# Antibody Fv variants against a Streptomyces LysM protein

The starting design is an antibody Fv that sets loops from both chains against a LysM peptidoglycan-binding domain-containing protein from Streptomyces. All structures and binding outcomes here are computed rather than measured.

Target, possibly one domain of the full protein: MTGHQADRPTDPQLARAPGSPSTRQLWVVVRGDSLQSIAARHSGRVADWRRIAELNGIDDPSGLRPGRTLLLPGPAEY

Starting design: VH: QVQLVQSGAEVKKPGASVKVSCKGSGYNFTRHLIHWVRQAPGQRLEWIGEISPSRGSAYYNQKFKGRVTLTVDISASTAYMELSSLRSEDTAVYYCARLQLLEGSDPQSGVWGQGTLVTVSS VL: DVVMTQSPLSLPVTPGEPASISCRSSQSQLVYLGGSLINWYLQKPGQSPQLLIYGNSNRYSGVPDRFSGSGSGTDFTLKISRVEAEDVGVYYCMQGLHVPLTFGQGTKVEIK

A model of the two together, with the target as the first chain:
Amino acid sequence: MTGHQADRPTDPQLARAPGSPSTRQLWVVVRGDSLQSIAARHSGRVADWRRIAELNGIDDPSGLRPGRTLLLPGPAEY
Amino acid sequence: QVQLVQSGAEVKKPGASVKVSCKGSGYNFTRHLIHWVRQAPGQRLEWIGEISPSRGSAYYNQKFKGRVTLTVDISASTAYMELSSLRSEDTAVYYCARLQLLEGSDPQSGVWGQGTLVTVSS
Amino acid sequence: DVVMTQSPLSLPVTPGEPASISCRSSQSQLVYLGGSLINWYLQKPGQSPQLLIYGNSNRYSGVPDRFSGSGSGTDFTLKISRVEAEDVGVYYCMQGLHVPLTFGQGTKVEIK
């Protein structure tokens, strides 16, 4: 399973802040997601899961449940 | 109980630097960003930047154009903000904060430090 | 940078009456799911800002239900259904979608 990312190619909502790599994005957690898998998919680096946890104030990454909306850093914020 | 406790007020001359500390307690310091925000007298709140304690990396408001440096000392659970080349318009109360933007954080995610007055005068 | 514009800048209110504060963003704050990353803060005299509303419409822990946030796109509103004496201070909106994060000018609420 993969997370729902608002800025998928056919969803213009997340990409509406033109020319701003500093615009944050949202991700809806789906079954099978971990912060590590989301980081790998979103930024290409598993270790960026810590940045995602910090941005969302997550103390316990193992408590990540499907349906939770996460704030993802913009590309320049990693 | 989550707390952010800041260092005391500072008086500086133009051209000097100031370093403000922010000690976090009551939570896992490495799991939460520390934001820095200032408020000049009679002015709006102004975001300076944020720092990731686990990575030690920071992201800055470009308005400060290399004058600000954010650091952390994880072993002391303390974040620091250093502002150099001070000007009179840098006179403000400087806050550290944990900001909450979405649901899913613990109930203490929106905590601010008590503020540190920095006065820049000749 | 995103400019957040509040109105009014000064709001004298009669105790027990409703109050409404507007915040307008120079860029869209719309995200999918109909939410926006808009926070509202109250700064009481001599104190640090305290969070009232996060994510546009969610009350922070311990905030009375007389406070509510709403809006979408570029226009956001904080409402106080019945103003109490303890509600005096300066109210700020903040947007968290676009970096740098930016605040409104503040709205000073006072009991008249």
């Amino acid at each position: 399973m993969t997370g729902h990312q608002a800025d998928r190619p056919t969803d213009p909502q997340l990409a509406r802040a033109p020319g701003s790599p500093s615009t944050r994005q949202l991700w809806v957690v789906v079954r099978g997601d971990s912060l590590q898998s989301i980081a790998a998919r979103h930024s290409g680096r598993v270790a960026d899961w810590r940045r995602i946890a910090e941005l969302n104030g997550i103390d316990d990454p193992s408590g990540l449940r499907p349906g939770r909306t996460l704030l993802l850093p913009g590309p320049a914020e990693y | 109980q989550v707390q952010l406790v800041q260092s005391g007020a500072e008086v500086k001359k133009p051209g000097a630097s100031v370093k403000v500390s922010c000690k976090g307690s009551g939570y896992n310091f490495t799991r939460h960003l520390i934001h820095w925000v200032r408020q000049a007298p009679g002015q709006r709140l102004e975001w300076i930047g944020e720092i990731s304690p686990s990575r030690g990396s920071a992201y800055y408001n470009q308005k400060f154009k290399g004058r600000v440096t954010l650091t952390v000392d994880i072993s002391a659970s303390t974040a620091y903000m250093e502002l150099s080349s001070l000007r009179s318009e840098d006179t403000a109360v400087y806050y550290c904060a944990r900001l909450q933007l979405l649901e899913g954080s613990d109930p203490q995610s929106g905590v601010w430090g008590q503020g540190t007055l920095v006065t820049v005068s000749s | 940078d995103v400019v957040m514009t509040q109105s009014p800048l000064s709001l004298p209110v009669t105790p027990g009456e409703p109050a409404s504060i507007s915040c307008r963003s120079s860029q869209s704050q719309l995200v999918y799911l109909g939410g926006s990353l808009i926070n509202w803060y109250l700064q009481k005299p001599g104190q640090s800002p305290q969070l009232l509303i996060y994510g546009n419409s969610n009350r922070y822990s311990g905030v009375p239900d007389r406070f509510s946030g709403s809006g979408s796109g570029t226009d956001f509103t904080l409402k106080i259904s019945r103003v109490e004496a303890e509600d005096v201070g300066v109210y700020y909106c903040m947007q968290g979608l676009h970096v740098p994060l930016t605040f409104g000018q503040g709205t000073k609420v006072e009991i008249k």

Binder residues carry H: (heavy) or L: (light), and unprefixed residues belong to the target. Numbering is sequential along each chain and follows no antibody scheme.

The heavy chain meets a charged patch. H:Glu50 forms salt bridges with Arg24 and Arg51, H:Ser52 and H:Ser54 hydrogen-bond to Glu54, and H:His32 bonds to Asp59. H:Leu101, H:Leu102 and L:Leu37 gather around Leu71 on a target strand, while CDR-L3 pairs its backbone with Ser22 and Arg24. Each mutant is made from the best design so far, called the parent, and compared with it.

## 1. H:N28Q and L:L97I

Against the parent, this double mutant ties on predicted affinity. H:Asn28 in CDR-H1 only grazes Asp59, and glutamine finds no lasting partner. In CDR-L3, isoleucine gives up the leucine's packing against Thr23 but keeps both the packing and the backbone hydrogen bond with Arg24. A main-chain bond can survive a conservative swap, which may explain the tolerance. Neither edit is kept.

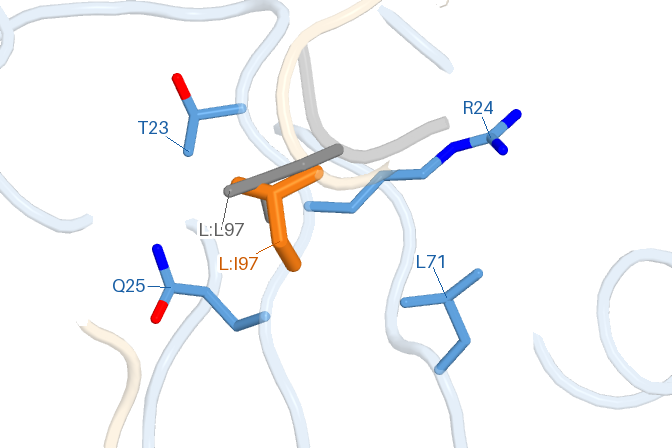
L:L97I near Thr23, Arg24, Gln25 and Leu71, with the old side chain gray, the new one orange and target residues blue. Throughout, dashed lines are the polar contacts of just the one model drawn; some don't hold up in repeat predictions, and the text doesn't count them.

## 2. H:D106S

With H:D106S, predicted binding holds. The CDR-H3 aspartate sits close to another acid, Asp59. Serine removes that pairing without making a steady contact of its own, and H:Arg31 gains a hydrogen bond to the Asp59 backbone. Both changes look helpful, so the contacts do not explain the tie. The parent stays.

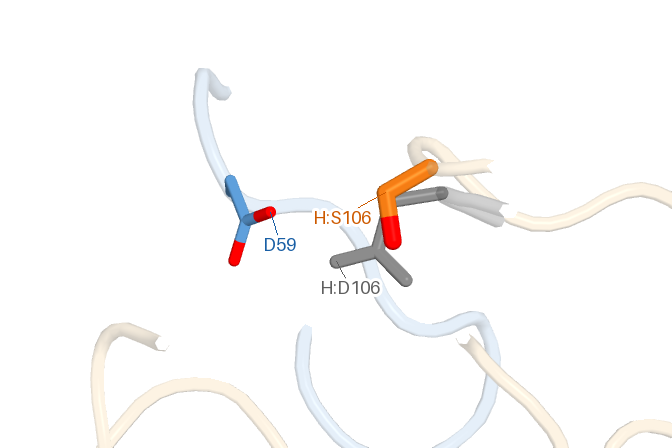
H:D106S beside Asp59 of the target.

## 3. H:E50D and H:S52Y

In a word, the prediction for this CDR-H2 pair is neutral. The shorter H:Asp50 keeps the salt bridge to Arg51 and loses the one to Arg24, but also escapes the like charge of Glu77. H:Tyr52 rests against Glu54 where serine made a hydrogen bond. The pose shifts, and H:Ser57 gains a bond to Glu54 as H:Ser54 loses one. Gains and losses may cancel, and neither edit is carried forward.

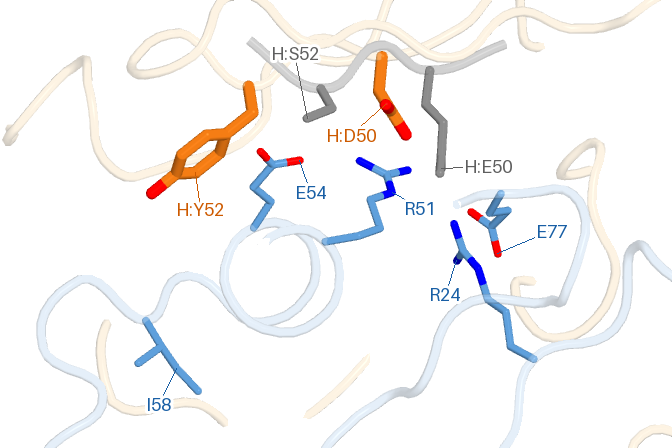
H:E50D and H:S52Y with Arg24, Arg51, Glu54 and Glu77.

## 4. L:L37V

Following L:L37V, the target is predicted to be bound better than by the parent. Leucine and valine both pack against Leu71 from this CDR-L1 position. Elsewhere, H:Arg31 gains a hydrogen bond to the Asp59 backbone and L:Leu97 comes away from Thr23. The smaller hydrophobic side chain may let the Fv settle more comfortably on the strand. This mutant becomes the parent.

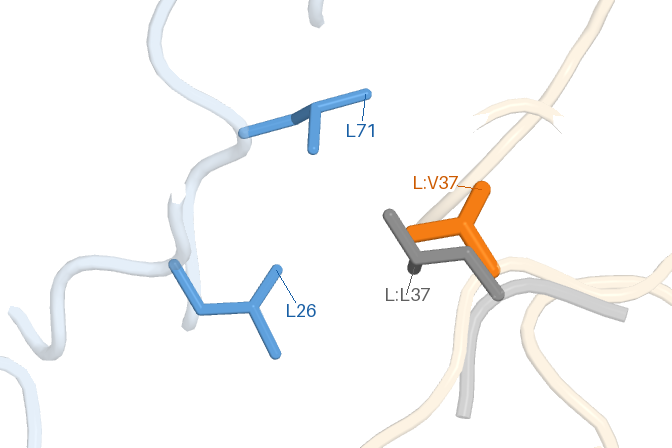
L:L37V next to Leu26 and Leu71.

## 5. H:S52N and L:Y32E

Against the parent, this mutant loses on predicted affinity. H:Asn52 preserves the hydrogen bond to Glu54 and adds packing there. L:Tyr32 in CDR-L1 brushes Pro9, Asp11, Gln13 and Leu14, whereas glutamate holds no steady contact. L:Gly96 also loses its backbone hydrogen bond to Arg24. That loss or the unpaired new charge could be the cost, but the two edits cannot be separated. Both are dropped.

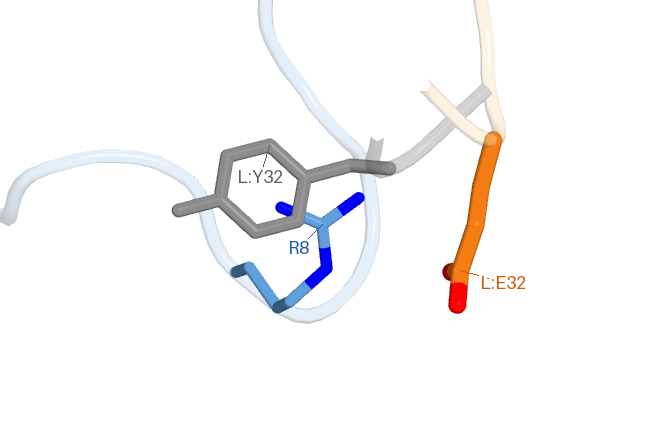
L:Y32E near Arg8, with the old binder laid onto the new pose.

## 6. H:L33R and H:D106E

With H:L33R and H:D106E, predicted binding worsens sharply. H:Leu33 in CDR-H1 packs against the helix residues Glu54 and Leu55. Arginine trades that packing for a positive charge near Arg24, and the salt bridge from H:Glu50 to Arg51 disappears. H:Glu106 touches Asp59 but still sets acid beside acid, while H:Tyr59 gains contact with Ala76. Repulsion in the arginine patch is a plausible cause, although neither edit is tested alone. The parent stays.

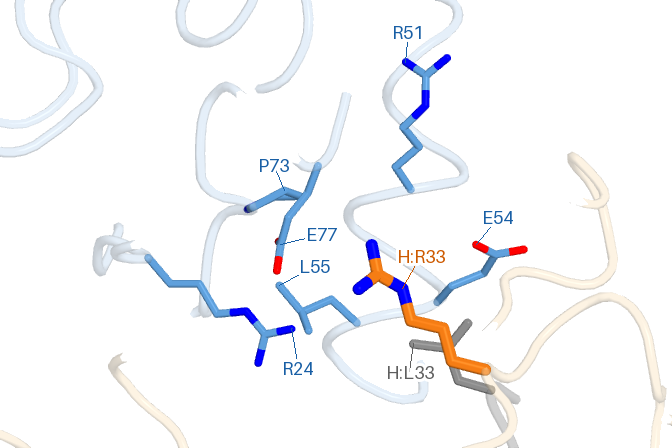
H:L33R among Arg24, Arg51, Glu54 and Leu55.

## 7. H:H32I and L:G35Q

The computed effect of this pair is best summed up as neutral. H:Ile32 in CDR-H1 still lies against Gly57 but cannot make the histidine's hydrogen bond to Asp59. L:Gln35 in CDR-L1 skims Leu26, as glycine does, and also Thr69. H:Tyr59 picks up Ala76. The histidine bond seems either dispensable or offset by the other changes. Neither edit is kept.

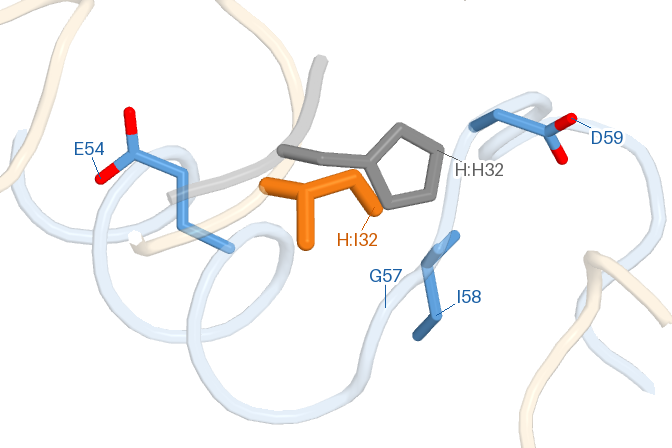
H:H32I with Glu54, Gly57, Ile58 and Asp59.

## 8. L:Y32S and L:L101M

After L:Y32S and L:L101M, the target is expected to be bound more tightly. Serine gives up the tyrosine's faint contacts with the target's N-terminal stretch, and methionine in CDR-L3 only grazes Arg24, like the leucine before it. The gains appear on the heavy chain, where H:Glu103 forms a salt bridge with Arg68 and H:Tyr59 packs against Ala76. The benefit is probably indirect and cannot be assigned to either edit. Both pass into the new parent.

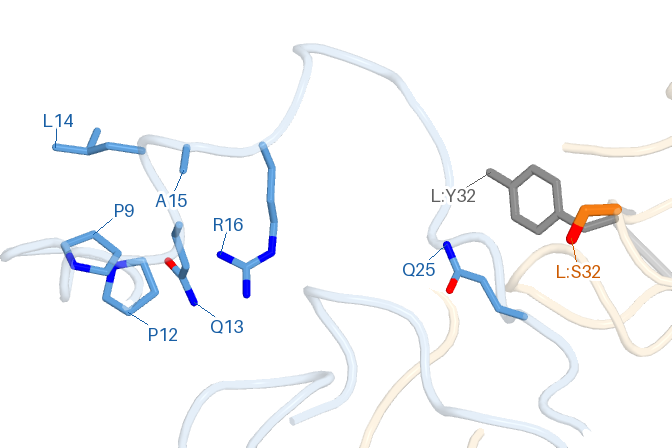
L:Y32S with Pro9, Pro12 through Arg16, and Gln25.

## 9. H:G104R

Against the parent, H:G104R wins on predicted affinity. The CDR-H3 glycine lies loosely by Asn56, Gly57 and Arg68, while arginine makes a backbone hydrogen bond to Arg68. H:Glu103 exchanges its Arg68 salt bridge for a bond to the Thr69 backbone, H:Leu102 reaches Leu26, and H:Arg31 packs against Asp59. H:Ser105 loses its hydrogen bonds to Gly57.

Because the new bond uses the backbone, the gain may owe more to replacing a flexible glycine and reseating the loop than to the added charge. This mutant becomes the parent.

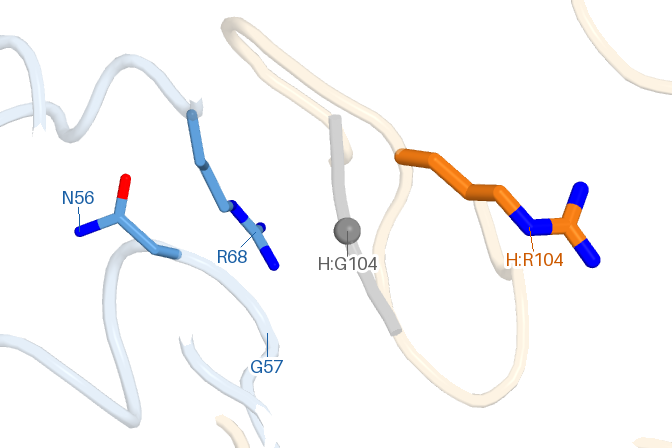
H:G104R beside Asn56, Gly57 and Arg68.

## 10. L:L33N

With L:L33N, modelled binding worsens. The CDR-L1 leucine packs against Val28 on a target strand, but asparagine makes only glancing contact with Val28 and Thr69. A polar amide is probably poor cover for this hydrophobic spot. Backbone hydrogen bonds also vanish from H:Ser54 to Glu54, H:Arg104 to Arg68 and H:Asp106 to Gly57. The leucine stays.

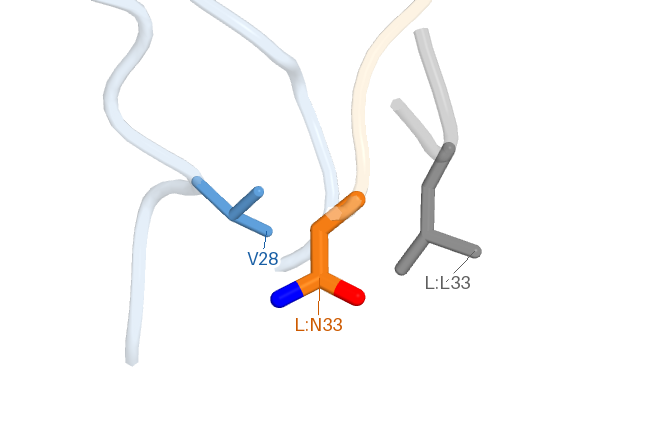
L:L33N at Val28, with the old binder laid onto the new pose.

## 11. H:E103G and L:V99L

In a word, this pair is predicted to be neutral. H:Glu103 packs against Arg68 and Thr69 and hydrogen-bonds to the latter, while glycine hardly reaches either. In CDR-L3, L:Leu99 keeps the valine's backbone bond to Ser22 and its packing with Ser22 and Glu77, but leaves Arg24. The backbone bonds of H:Arg104 and H:Asp106 go too, as does H:Arg31 packing against Asp59. The contacts do not explain why these losses are tolerated. The parent is unchanged.

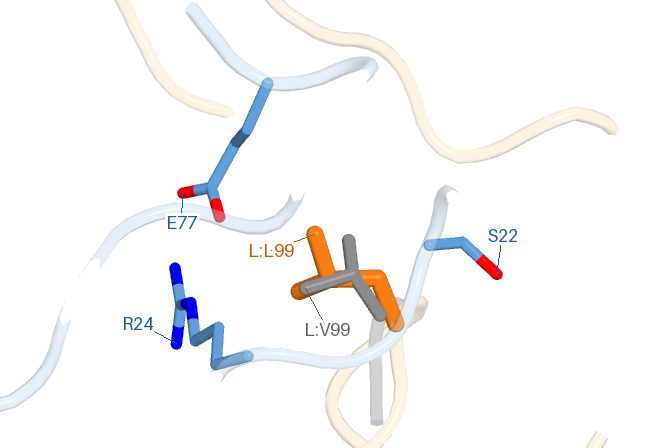
L:V99L with Ser22, Arg24 and Glu77.

## 12. H:E103P

Following H:E103P, the target is predicted to be bound less well than by the parent. Proline loses the glutamate's hold on Thr69 and merely brushes Arg68. H:Arg104 and H:Asp106 lose their backbone bonds, and L:Val99 stops packing against Ser22. New contacts from H:Tyr59 to Gly19 and Ser20, and from H:Gln62 to Gly19, apparently do not compensate.

Glycine sheds similar contacts in mutant 11 and ties, albeit with a second edit, so proline's rigid backbone may be the problem. The edit is dropped.

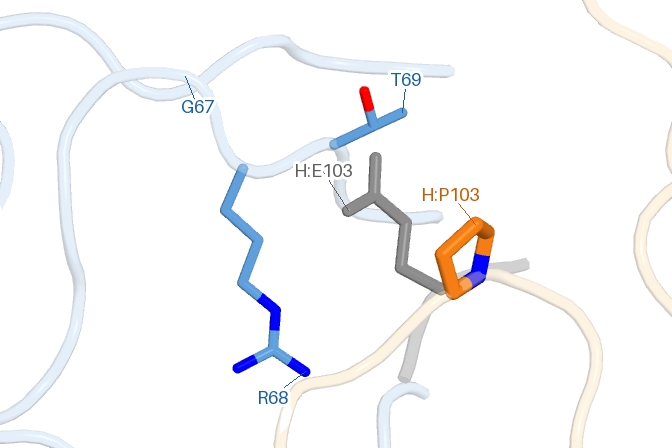
H:E103P alongside Gly67, Arg68 and Thr69.

## 13. H:E103P and L:S32Y

Against the parent, this combination loses on computed affinity. Proline again gives up Thr69, and the backbone bonds to Arg68 and Gly57 are lost, although H:Leu33 and H:Arg104 now bond to the backbones of Glu54 and Asn56, respectively. L:Ser32 lightly touches Ala6 and Asp7, and the restored tyrosine finds no stable partner. Proline is unfavorable alone, and tyrosine does not rescue it. Neither edit is kept.

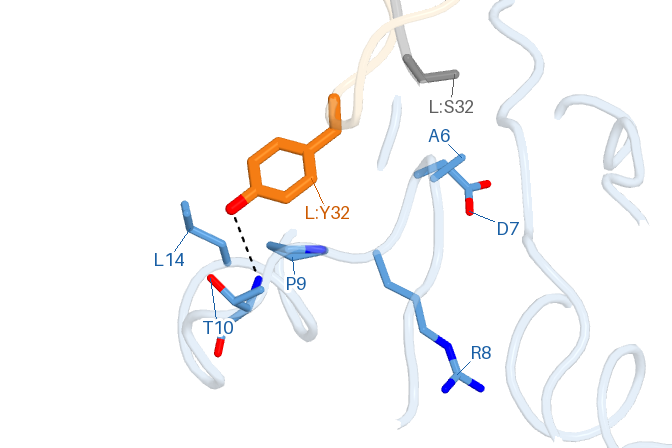
L:S32Y near Ala6 through Thr10 and Leu14, with the old binder laid onto the new pose.

## 14. L:V31L

With L:V31L, predicted binding weakens. In this parent, the CDR-L1 valine has no steady contact, and the longer leucine reaches Leu26. However, H:Leu102 loses Leu26, H:Arg104 loses its bond to Arg68, and L:Val99 no longer packs against Ser22. H:Tyr59 and H:Gln62 gain contacts around Gly19. The new leucine may compete with CDR-H3 for the same hydrophobic surface, so that a local gain costs more elsewhere. The valine stays.

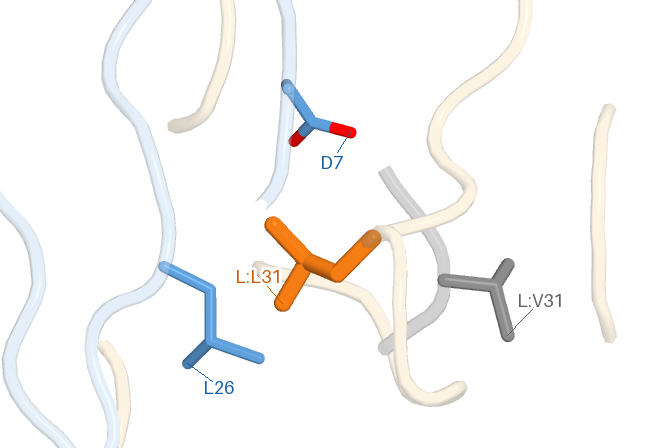
L:V31L with Asp7 and Leu26.

## 15. H:R31K

The one-word prediction for H:R31K is worse. Like arginine, lysine in CDR-H1 packs against Asp59 and hydrogen-bonds to its backbone, so the local contacts do not explain the result. Farther away, H:Ser54, H:Arg104 and H:Asp106 lose their backbone bonds to the target. Arginine's broad guanidinium group may support the pose in a way that charge alone does not. The parent stays.

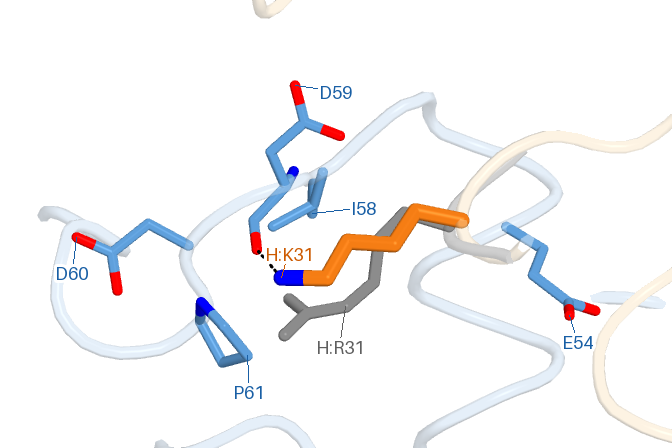
H:R31K near Glu54 and Ile58 through Pro61.

## 16. L:V99K

Following L:V99K, the target is predicted to be bound far worse than by the parent. The CDR-L3 valine packs among Ser22, Arg24 and Glu77 and pairs its backbone with Ser22. The lysine mutant cannot be placed reliably on the target, so its contacts are unknown. Since leucine is tolerated in mutant 11, a long, positively charged side chain beside Arg24 is a likely cause. The edit is dropped.

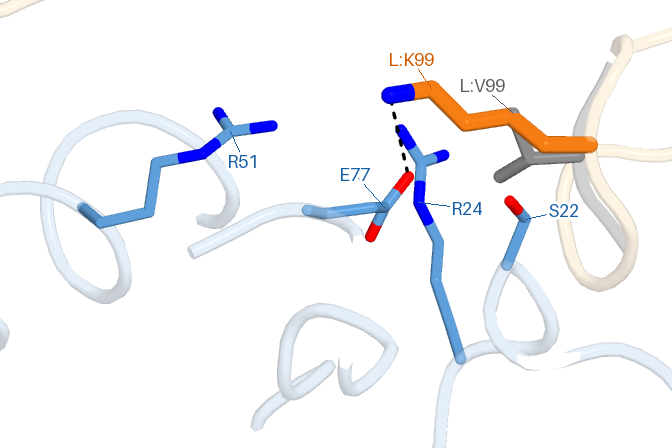
L:V99K with Ser22, Arg24, Arg51 and Glu77.

## The best design and what the target favors

The best design is mutant 9, which carries L:L37V, L:Y32S, L:L101M and H:G104R. It is predicted to bind far better than the start, with moderate confidence in the modelled interface.

Final design: VH: QVQLVQSGAEVKKPGASVKVSCKGSGYNFTRHLIHWVRQAPGQRLEWIGEISPSRGSAYYNQKFKGRVTLTVDISASTAYMELSSLRSEDTAVYYCARLQLLERSDPQSGVWGQGTLVTVSS VL: DVVMTQSPLSLPVTPGEPASISCRSSQSQLVSLGGSVINWYLQKPGQSPQLLIYGNSNRYSGVPDRFSGSGSGTDFTLKISRVEAEDVGVYYCMQGLHVPMTFGQGTKVEIK

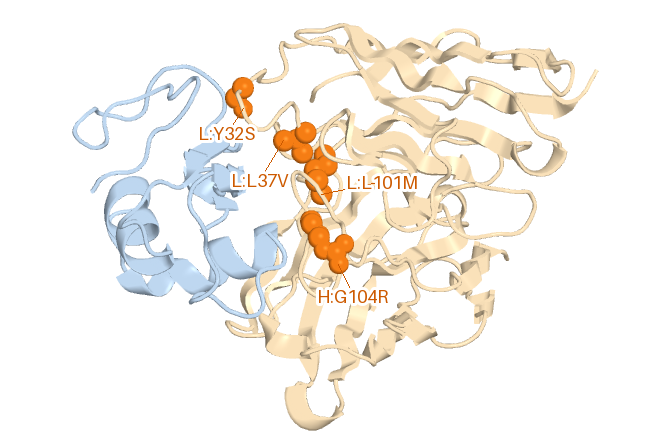
The whole final complex, with the target pale blue, the binder pale orange and side chains that differ from the start as orange spheres.

The predictions favor hydrophobic cover for the target's strands: H:Leu101, H:Leu102 and a compact L:Val37 around Leu71, with L:Leu33 on Val28. In CDR-H3, they prefer arginine to glycine at H:104, with the loop hydrogen-bonding to Arg68, Thr69 and Gly57. A small serine at L:32 is favored together with methionine at L:101.

On the charged face, the favored design offers an acid at H:50 for Arg24 and Arg51, small hydrogen-bonding side chains at H:52 and H:54 for Glu54, leucine at H:33 against the helix, and arginine at H:31 for Asp59. CDR-L3 holds Ser22 and Arg24 through its backbone, with aliphatic side chains at L:97 and L:99.

The predictions argue most strongly against positive charge near Arg24, at L:99 and probably H:33. They also disfavor proline at H:103, asparagine at L:33, the larger leucine at L:31, lysine at H:31, and H:Asn52 combined with L:Glu32.